The target is a glutamine amidotransferase domain-containing protein from Pseudomonadota, and the sequence here may be just one domain of it. The site spans the target's N-terminal strand, the helix that follows, the C-terminal helix and neighbouring segments.

Target sequence: MGICLGAQLIATTLGGEVYQGHVKEIGWSRLTITSQGLASPLKHLEHVHVLHWHGDTFDLPESSKRLAGSIYYPNQAFAVGLNILALQFHVEVDPKSLERWLIGHATELNQAKIDILKLRQENVLYGQALLDKAKLLLRDWLNQLIPV

The starting design is a 77-residue minibinder: QKKKRLYFVIPSKKYSKKAKEVVERFLEKNNKKSDKKDKPVVIVFDPDFDVDDFIDWIKKVLDDDDVEIEVIRVNDQ

The two are predicted to dock like this:
Amino acid sequence: MGICLGAQLIATTLGGEVYQGHVKEIGWSRLTITSQGLASPLKHLEHVHVLHWHGDTFDLPESSKRLAGSIYYPNQAFAVGLNILALQFHVEVDPKSLERWLIGHATELNQAKIDILKLRQENVLYGQALLDKAKLLLRDWLNQLIPV
Amino acid sequence: QKKKRLYFVIPSKKYSKKAKEVVERFLEKNNKKSDKKDKPVVIVFDPDFDVDDFIDWIKKVLDDDDVEIEVIRVNDQ
């Protein structure tokens, strides 16, 4: 599994191109999950907001399955078989730790004209639900790798 | 009996050449002729990720004392 930068590393290692996208995607939004995404552990994310924080995107590796897109980018998640899962968005966000991210990236947020107060408010609204569903996603993914 | 081993890869920076090499090595192991349970289970995170809380959570979710987690912090100098 790769998350955000980890997804980009998997994509380029498998022969996909990683490149700068047309917009910085920073904030909370829902995914557009594909039919293959609904047949995968990503089904748990169908009704939650995920945290986007990226300016680069990727082309899909050959033999991969597209699982999700966003408003700005069609390629937000892919799988290769059962063992490889790549997520361009964040599911690992601890609602308590988001404040450290806001402080550590304040220059980037200001340059992108991101409303930091809105990010904090939306974290209160969406963060726990994402964390709860991410646990189910991770459990299902690990169970398909680790035979029962 | 057998411990299930999870590898957490933490890159030092966004464009880490060494992190890519680590990922490539794990992908080669995934392609070998072997039993599915012999394949490495790898999660690749962002450089700033606090892995300790995630380790605590994953052990609770799996409810399995036989899970061994190895954290690989990639150093590009």

Every structure and outcome here is computed, and nothing has been measured. Each mutant is compared with the template, the best design so far. Substitutions are always in the binder, and target residues are identified as such.

## Mutant 1

With F45M and K60E, the design is expected to be a stronger binder, and it becomes the template. In the second helix, K60 has no steady partner, whereas E60 forms a salt bridge with target K135. On the second strand, M45 only grazes target I3, which F45 packs against. The new charge pair is the likelier cause, though it is not tested alone.

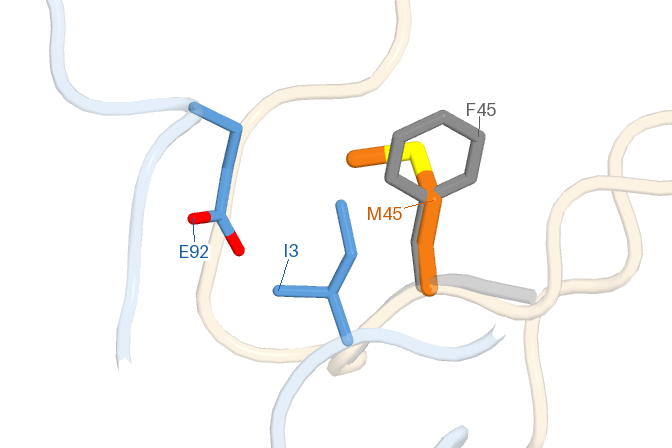
F45M beside target I3 and E92, with the old side chain gray, the new one orange and target residues blue. Here and below, any dashes link polar atoms that lie close in one sampled model; the discussion ignores those that don't recur across predictions.

## Mutant 2

K4Y with W57M is predicted to leave binding about the same. On the first strand, Y4 trades contact with target I146 for hydrogen bonds to target L142 and N143. In the second helix, M57 keeps target E92, L131 and K135, loses V91 and V93, and adds L138. The template stays.

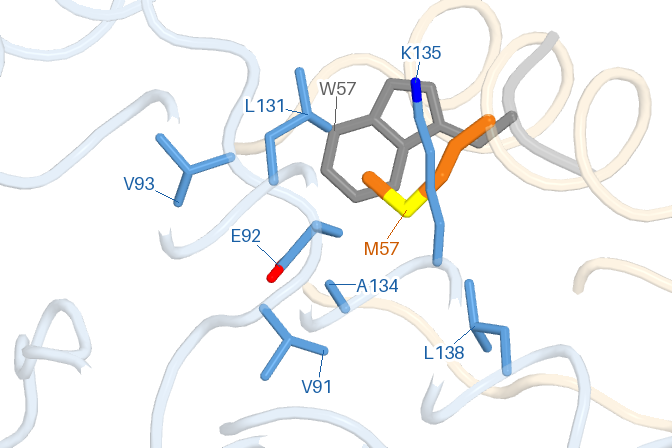
W57M among target V91, E92, V93, L131, A134, K135 and L138.

## Mutant 3

No real change in binding is predicted for K13V, E60Y and L62I, so none is kept. Loop position 13 still only brushes target L5, and I62 meets target L142 as leucine does. Y60 loses the salt bridge but still lies against target K135, so packing may substitute for charge pairing here.

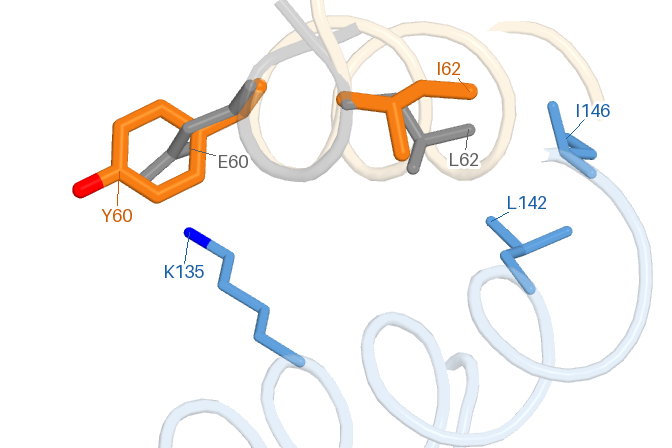
L62I and E60Y with target K135, L142 and I146.

## Mutant 4

The mutant carrying D48K and F54W is expected to bind much like the template, which stays. Both substitutions are in the second helix. K48 reaches target W53 and H105, while W54 gives up target L138 and hydrogen-bonds to the backbone of target E92. Losses at neighbouring positions may offset these additions.

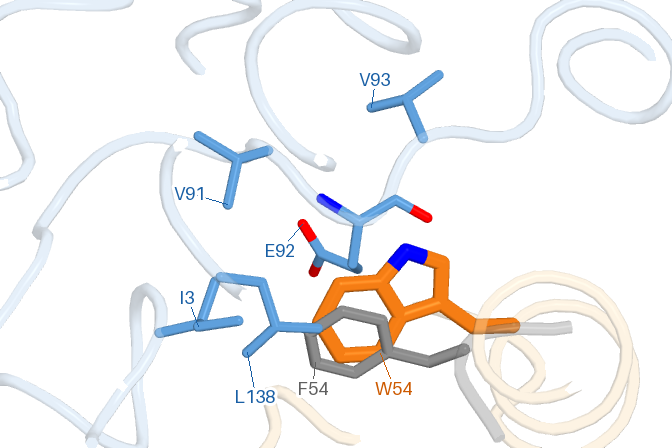
F54W beside target I3, V91, E92, V93 and L138.

## Mutant 5

K13R, I43A and F49M together are predicted to weaken binding greatly and are dropped. Alanine on the second strand no longer reaches target W141. In the second helix, F49 packs against target H90, E92, V93 and W101, of which M49 keeps only E92. Position 13 remains peripheral, so the lost packing at two sites probably matters more.

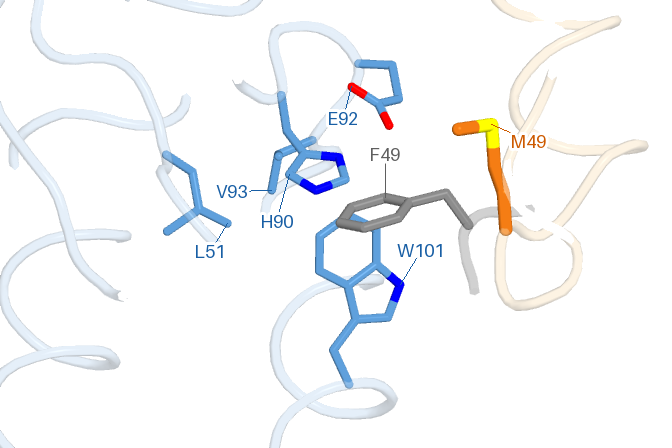
F49M with target L51, H90, E92, V93 and W101.

## Mutant 6

Combining K13T and L27F makes little predicted difference, and the template is unchanged. In the first helix, F27 keeps leucine's contacts with target T13, L14 and I84 and adds I10. Binder K20 and V23 lose contacts, however, so the ring may simply redistribute the packing. T13 in the binder remains marginal.

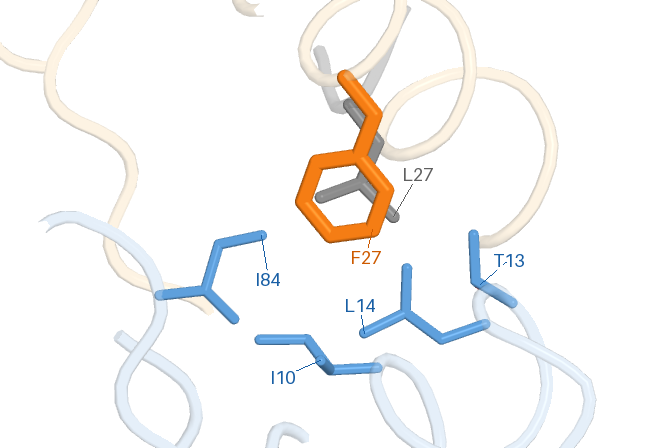
L27F against target I10, T13, L14 and I84.

## Mutant 7

K2R, P47D and D50G are predicted to strengthen binding, and all three enter the template. None of the new residues holds a steady target contact, and loop position 47 loses its packing on target L5. Elsewhere, binder M45 gains target E92 and binder I58 gains target L142. The backbone may settle differently, but the contacts do not clearly explain the gain.

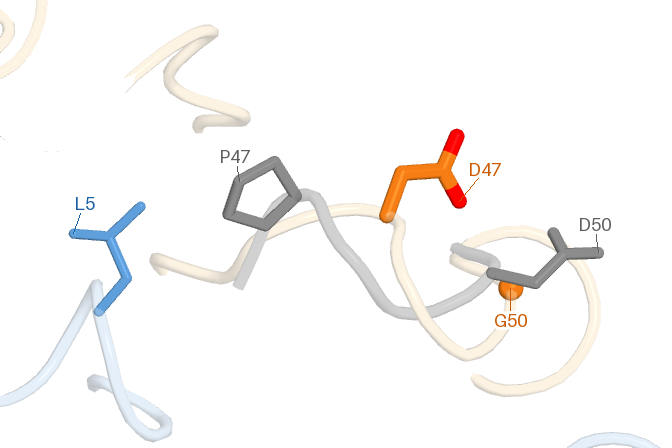
P47D and D50G shown with target L5.

## Mutant 8

Adding K4P, Y15F, K37E and I43L gives a binder of similar expected strength, and the template stays. Loop residue F15 packs against target L5, Q8, L9 and V18, where tyrosine only grazes target D56. Against that, E37 loses target P147, and binder K14 loses its salt bridge to target D56. L43 shifts from target W141 to M1, while P4 keeps target I146.

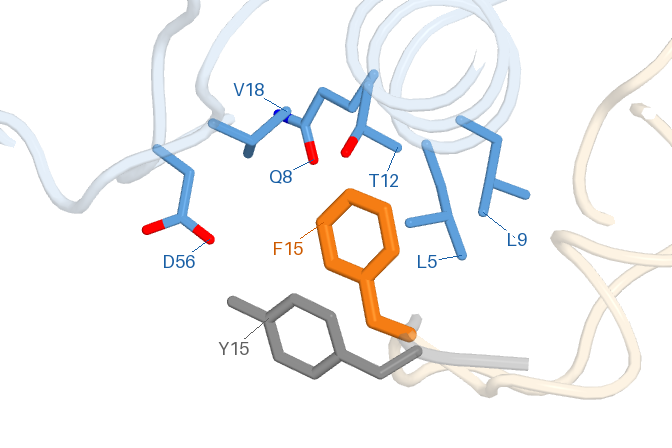
Y15F with target L5, Q8, L9, T12, V18 and D56.

## Mutant 9

With P11Q, L27E and I43W, the design is expected to be a far weaker binder and is discarded. No reliable complex emerges, so only the old contacts offer clues. Glutamate would put a charge against target L14 and I84, tryptophan could crowd target W141, and glutamine replaces a loop proline resting on target L5. Any of these could be responsible.

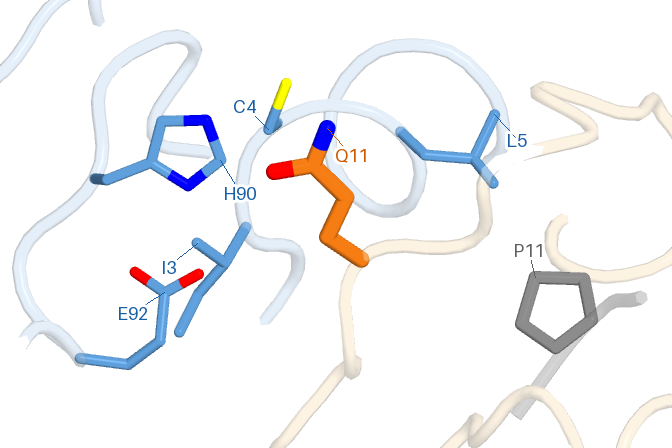
P11Q laid onto the earlier design's pose, with target I3, C4, L5, H90 and E92.

## Mutant 10

Predicted binding hardly moves with L6F, V41I and W57K, which are not retained. The larger strand residues F6 and I41 both pack against target L142. K57 keeps target E92, L131 and K135 but loses V93, D94 and L138. Either tryptophan is dispensable here or the strand contacts compensate.

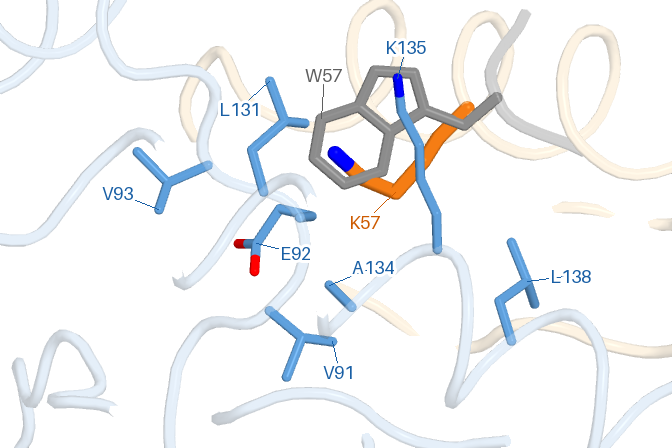
W57K among target V91, E92, V93, L131, A134, K135 and L138.

## Mutant 11

K4W, V42T and L62I leave the expected strength essentially level, so the template stands. W4 moves from target I146 to L142, and I62 keeps only L142 of that pair. T42 preserves the hydrogen bond to target M1, as suits a strand pairing made through the backbone.

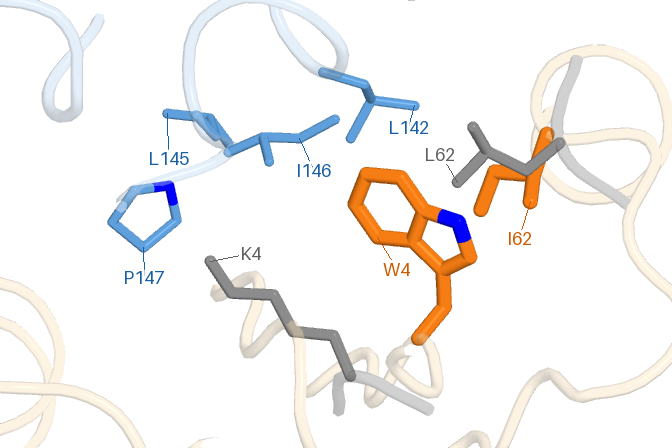
K4W and L62I near target L142, L145, I146 and P147.

## Mutant 12

The combination of P11R, K20R and E24A is predicted to weaken binding and is set aside. R11 loses proline's contact with target L5. In the first helix, R20 keeps target T12 but loses T13, which A24 scarcely reaches. Thinner packing along this target helix is a plausible cause.

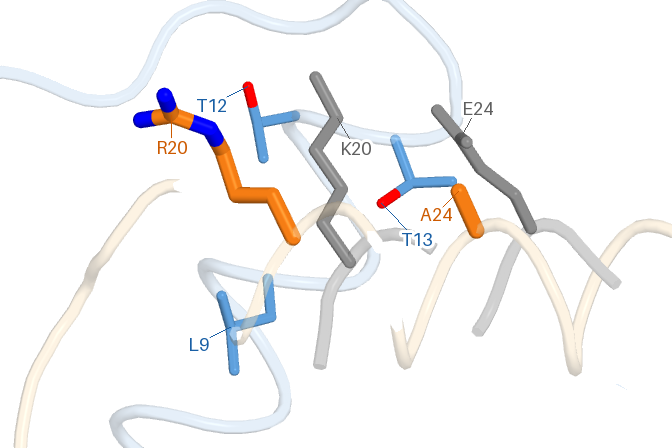
K20R and E24A facing target L9, T12 and T13.

## Mutant 13

A weaker binder is expected from P11S and V67I, so neither is kept. Position 67, on the third strand, has no steady target contact either way. S11 only brushes target L5 and L9, and binder F49 loses target H90, E92 and V93. Proline is the likelier loss, perhaps because it both packs and stiffens the loop.

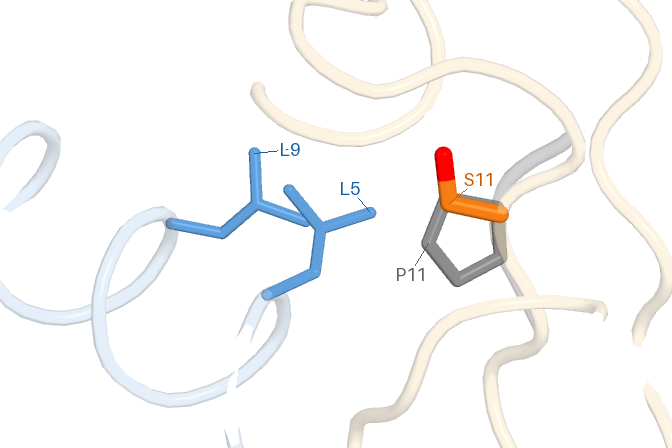
P11S beside target L5 and L9.

## Mutant 14

Y15R, N30L, F49E and D53L are together predicted to strengthen binding, giving a new template. R15 packs against target L5, Q8, L9 and V18, hydrogen-bonds to Q8, and takes over the salt bridge to target D56 from binder K14. E49 exchanges aromatic packing for a salt bridge with target R100 and a hydrogen bond to target S97.

L53 packs against target E92 and L131, where aspartate has no steady contact. L30 replaces a hydrogen bond to target N83 with packing. Better-matched charges and added nonpolar contact probably both help, but their shares are unknown.

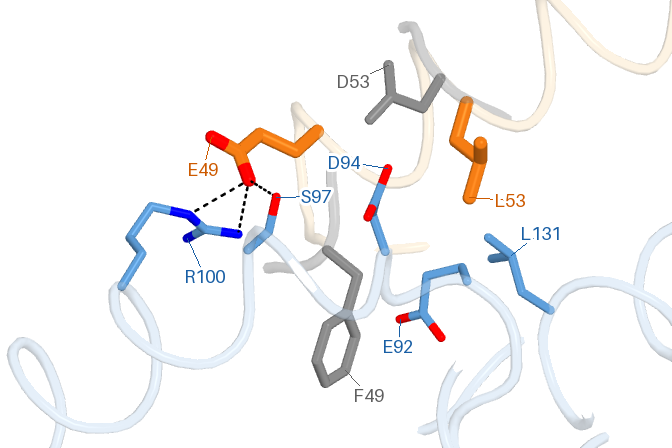
F49E and D53L with target E92, D94, S97, R100 and L131, the old binder laid onto the new pose.

## Mutant 15

With K13A, L30I, I43V and L53E, the mutant is expected to be a weaker binder and is not adopted. E53 leaves target E92 and L131 and sits near target D94, a like charge. V43 only skims target W141. Positions 13 and 30 keep similar contacts, which points toward the other two substitutions.

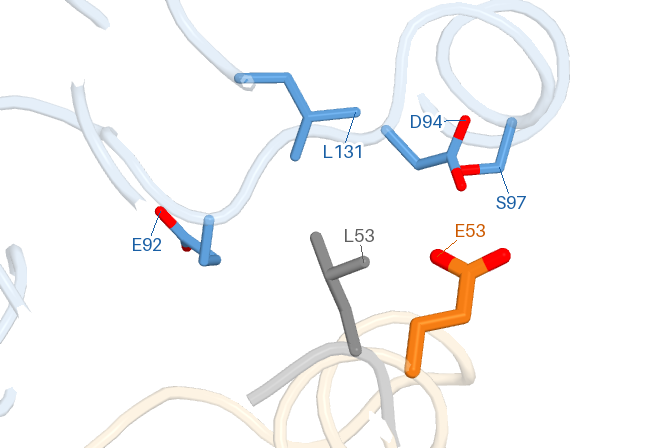
L53E with target E92, D94, S97 and L131.

## Mutant 16

K20V, L53D and W57M are predicted to weaken binding, so the template remains. V20 loses firm packing on target T12 and T13, and M57 loses target L131. D53 hydrogen-bonds to target S97 and the backbone of target D94, but approaches D94's negative charge. Binder E49 meanwhile loses its own bond to target S97.

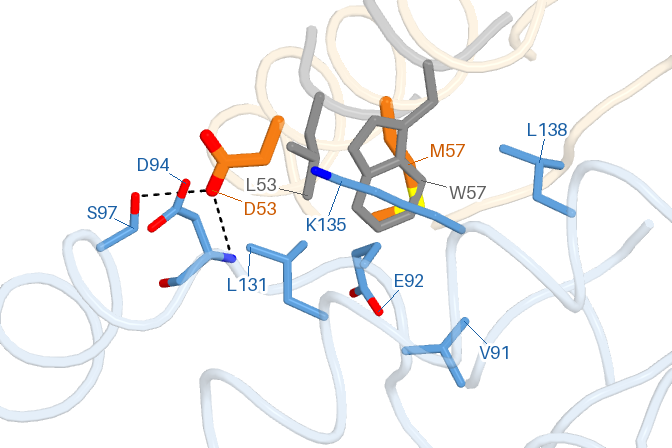
W57M and L53D with target V91, E92, D94, S97, L131, K135 and L138.

## Mutant 17

A much weaker binder is expected with P11K, D46E, D47E and E49Q, and all are dropped. K11 loses target L5 and L9, and E47 loses the template's contact with target W101. Neutral Q49 cannot form the salt bridge to target R100. E46 still meets target L5, so the other three look more suspect.

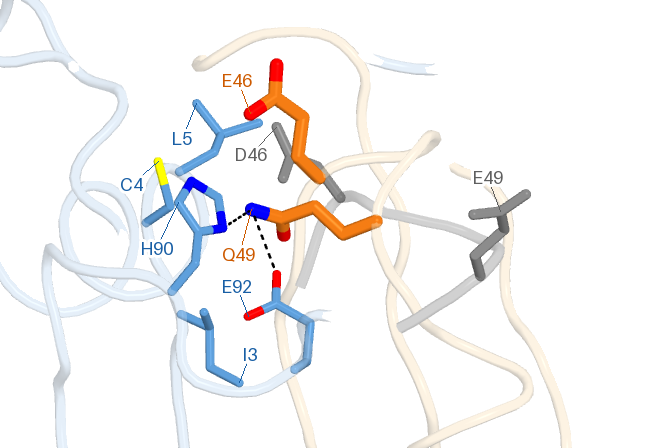
E49Q and D46E with target I3, C4, L5, H90 and E92, the old binder laid onto the new pose.

## Mutant 18

L53D and W57M, this time without K20V, are also predicted to weaken binding and are not kept. Both positions lose target L131, and binder R15 loses target L5 and Q8. Since W57M appears in mutant 2 without a net penalty, L53D is the likelier cause, although that comparison uses a different template.

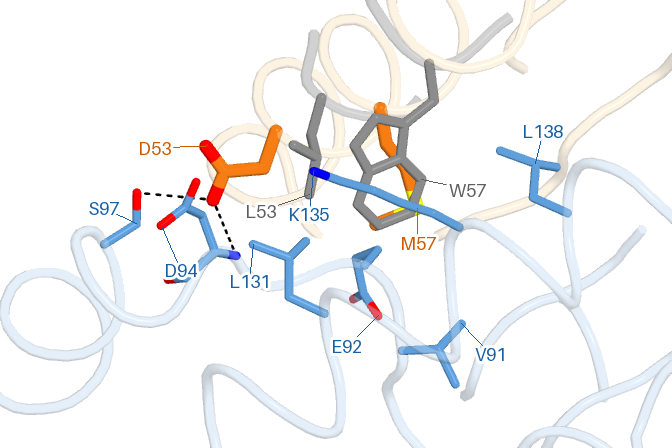
W57M and L53D beside target V91, E92, D94, S97, L131, K135 and L138.

## The resulting design

Mutant 14 is the best overall. It carries K2R, Y15R, N30L, F45M, P47D, F49E, D50G, D53L and K60E, has a confidently modelled interface, and is expected to be a far stronger binder than the start.

Final sequence: QRKKRLYFVIPSKKRSKKAKEVVERFLEKLNKKSDKKDKPVVIVMDDDEGVDLFIDWIKEVLDDDDVEIEVIRVNDQ

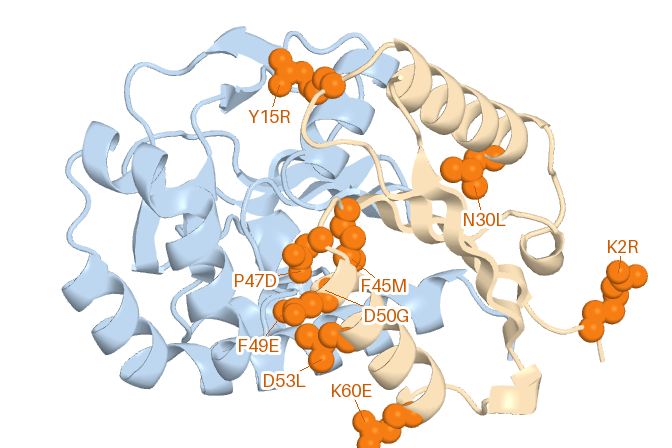
The whole final complex, target pale blue and binder pale orange, with side chains that differ from the start as orange spheres.

The predictions favor a central strand pairing, binder V42 and V44 with target M1 and I3, flanked by nonpolar packing. On one side, binder P11 covers target L5 and L9, and a large hydrophobic residue at 27 meets target T13, L14 and I84. On the other, isoleucine or leucine suits position 43, while L53, F54 and W57 cover the area around target L131 and L138. Around these, the favored design pairs charges: binder R15 with target D56, E49 with target R100, and E60 with target K135.

The predictions argue against replacing P11, shrinking or greatly enlarging I43, putting a charge at 27, or placing an acid at 53 near target D94. Positions 4 and 57 appear more tolerant. Because every mutant combines substitutions, each single-position preference remains an inference.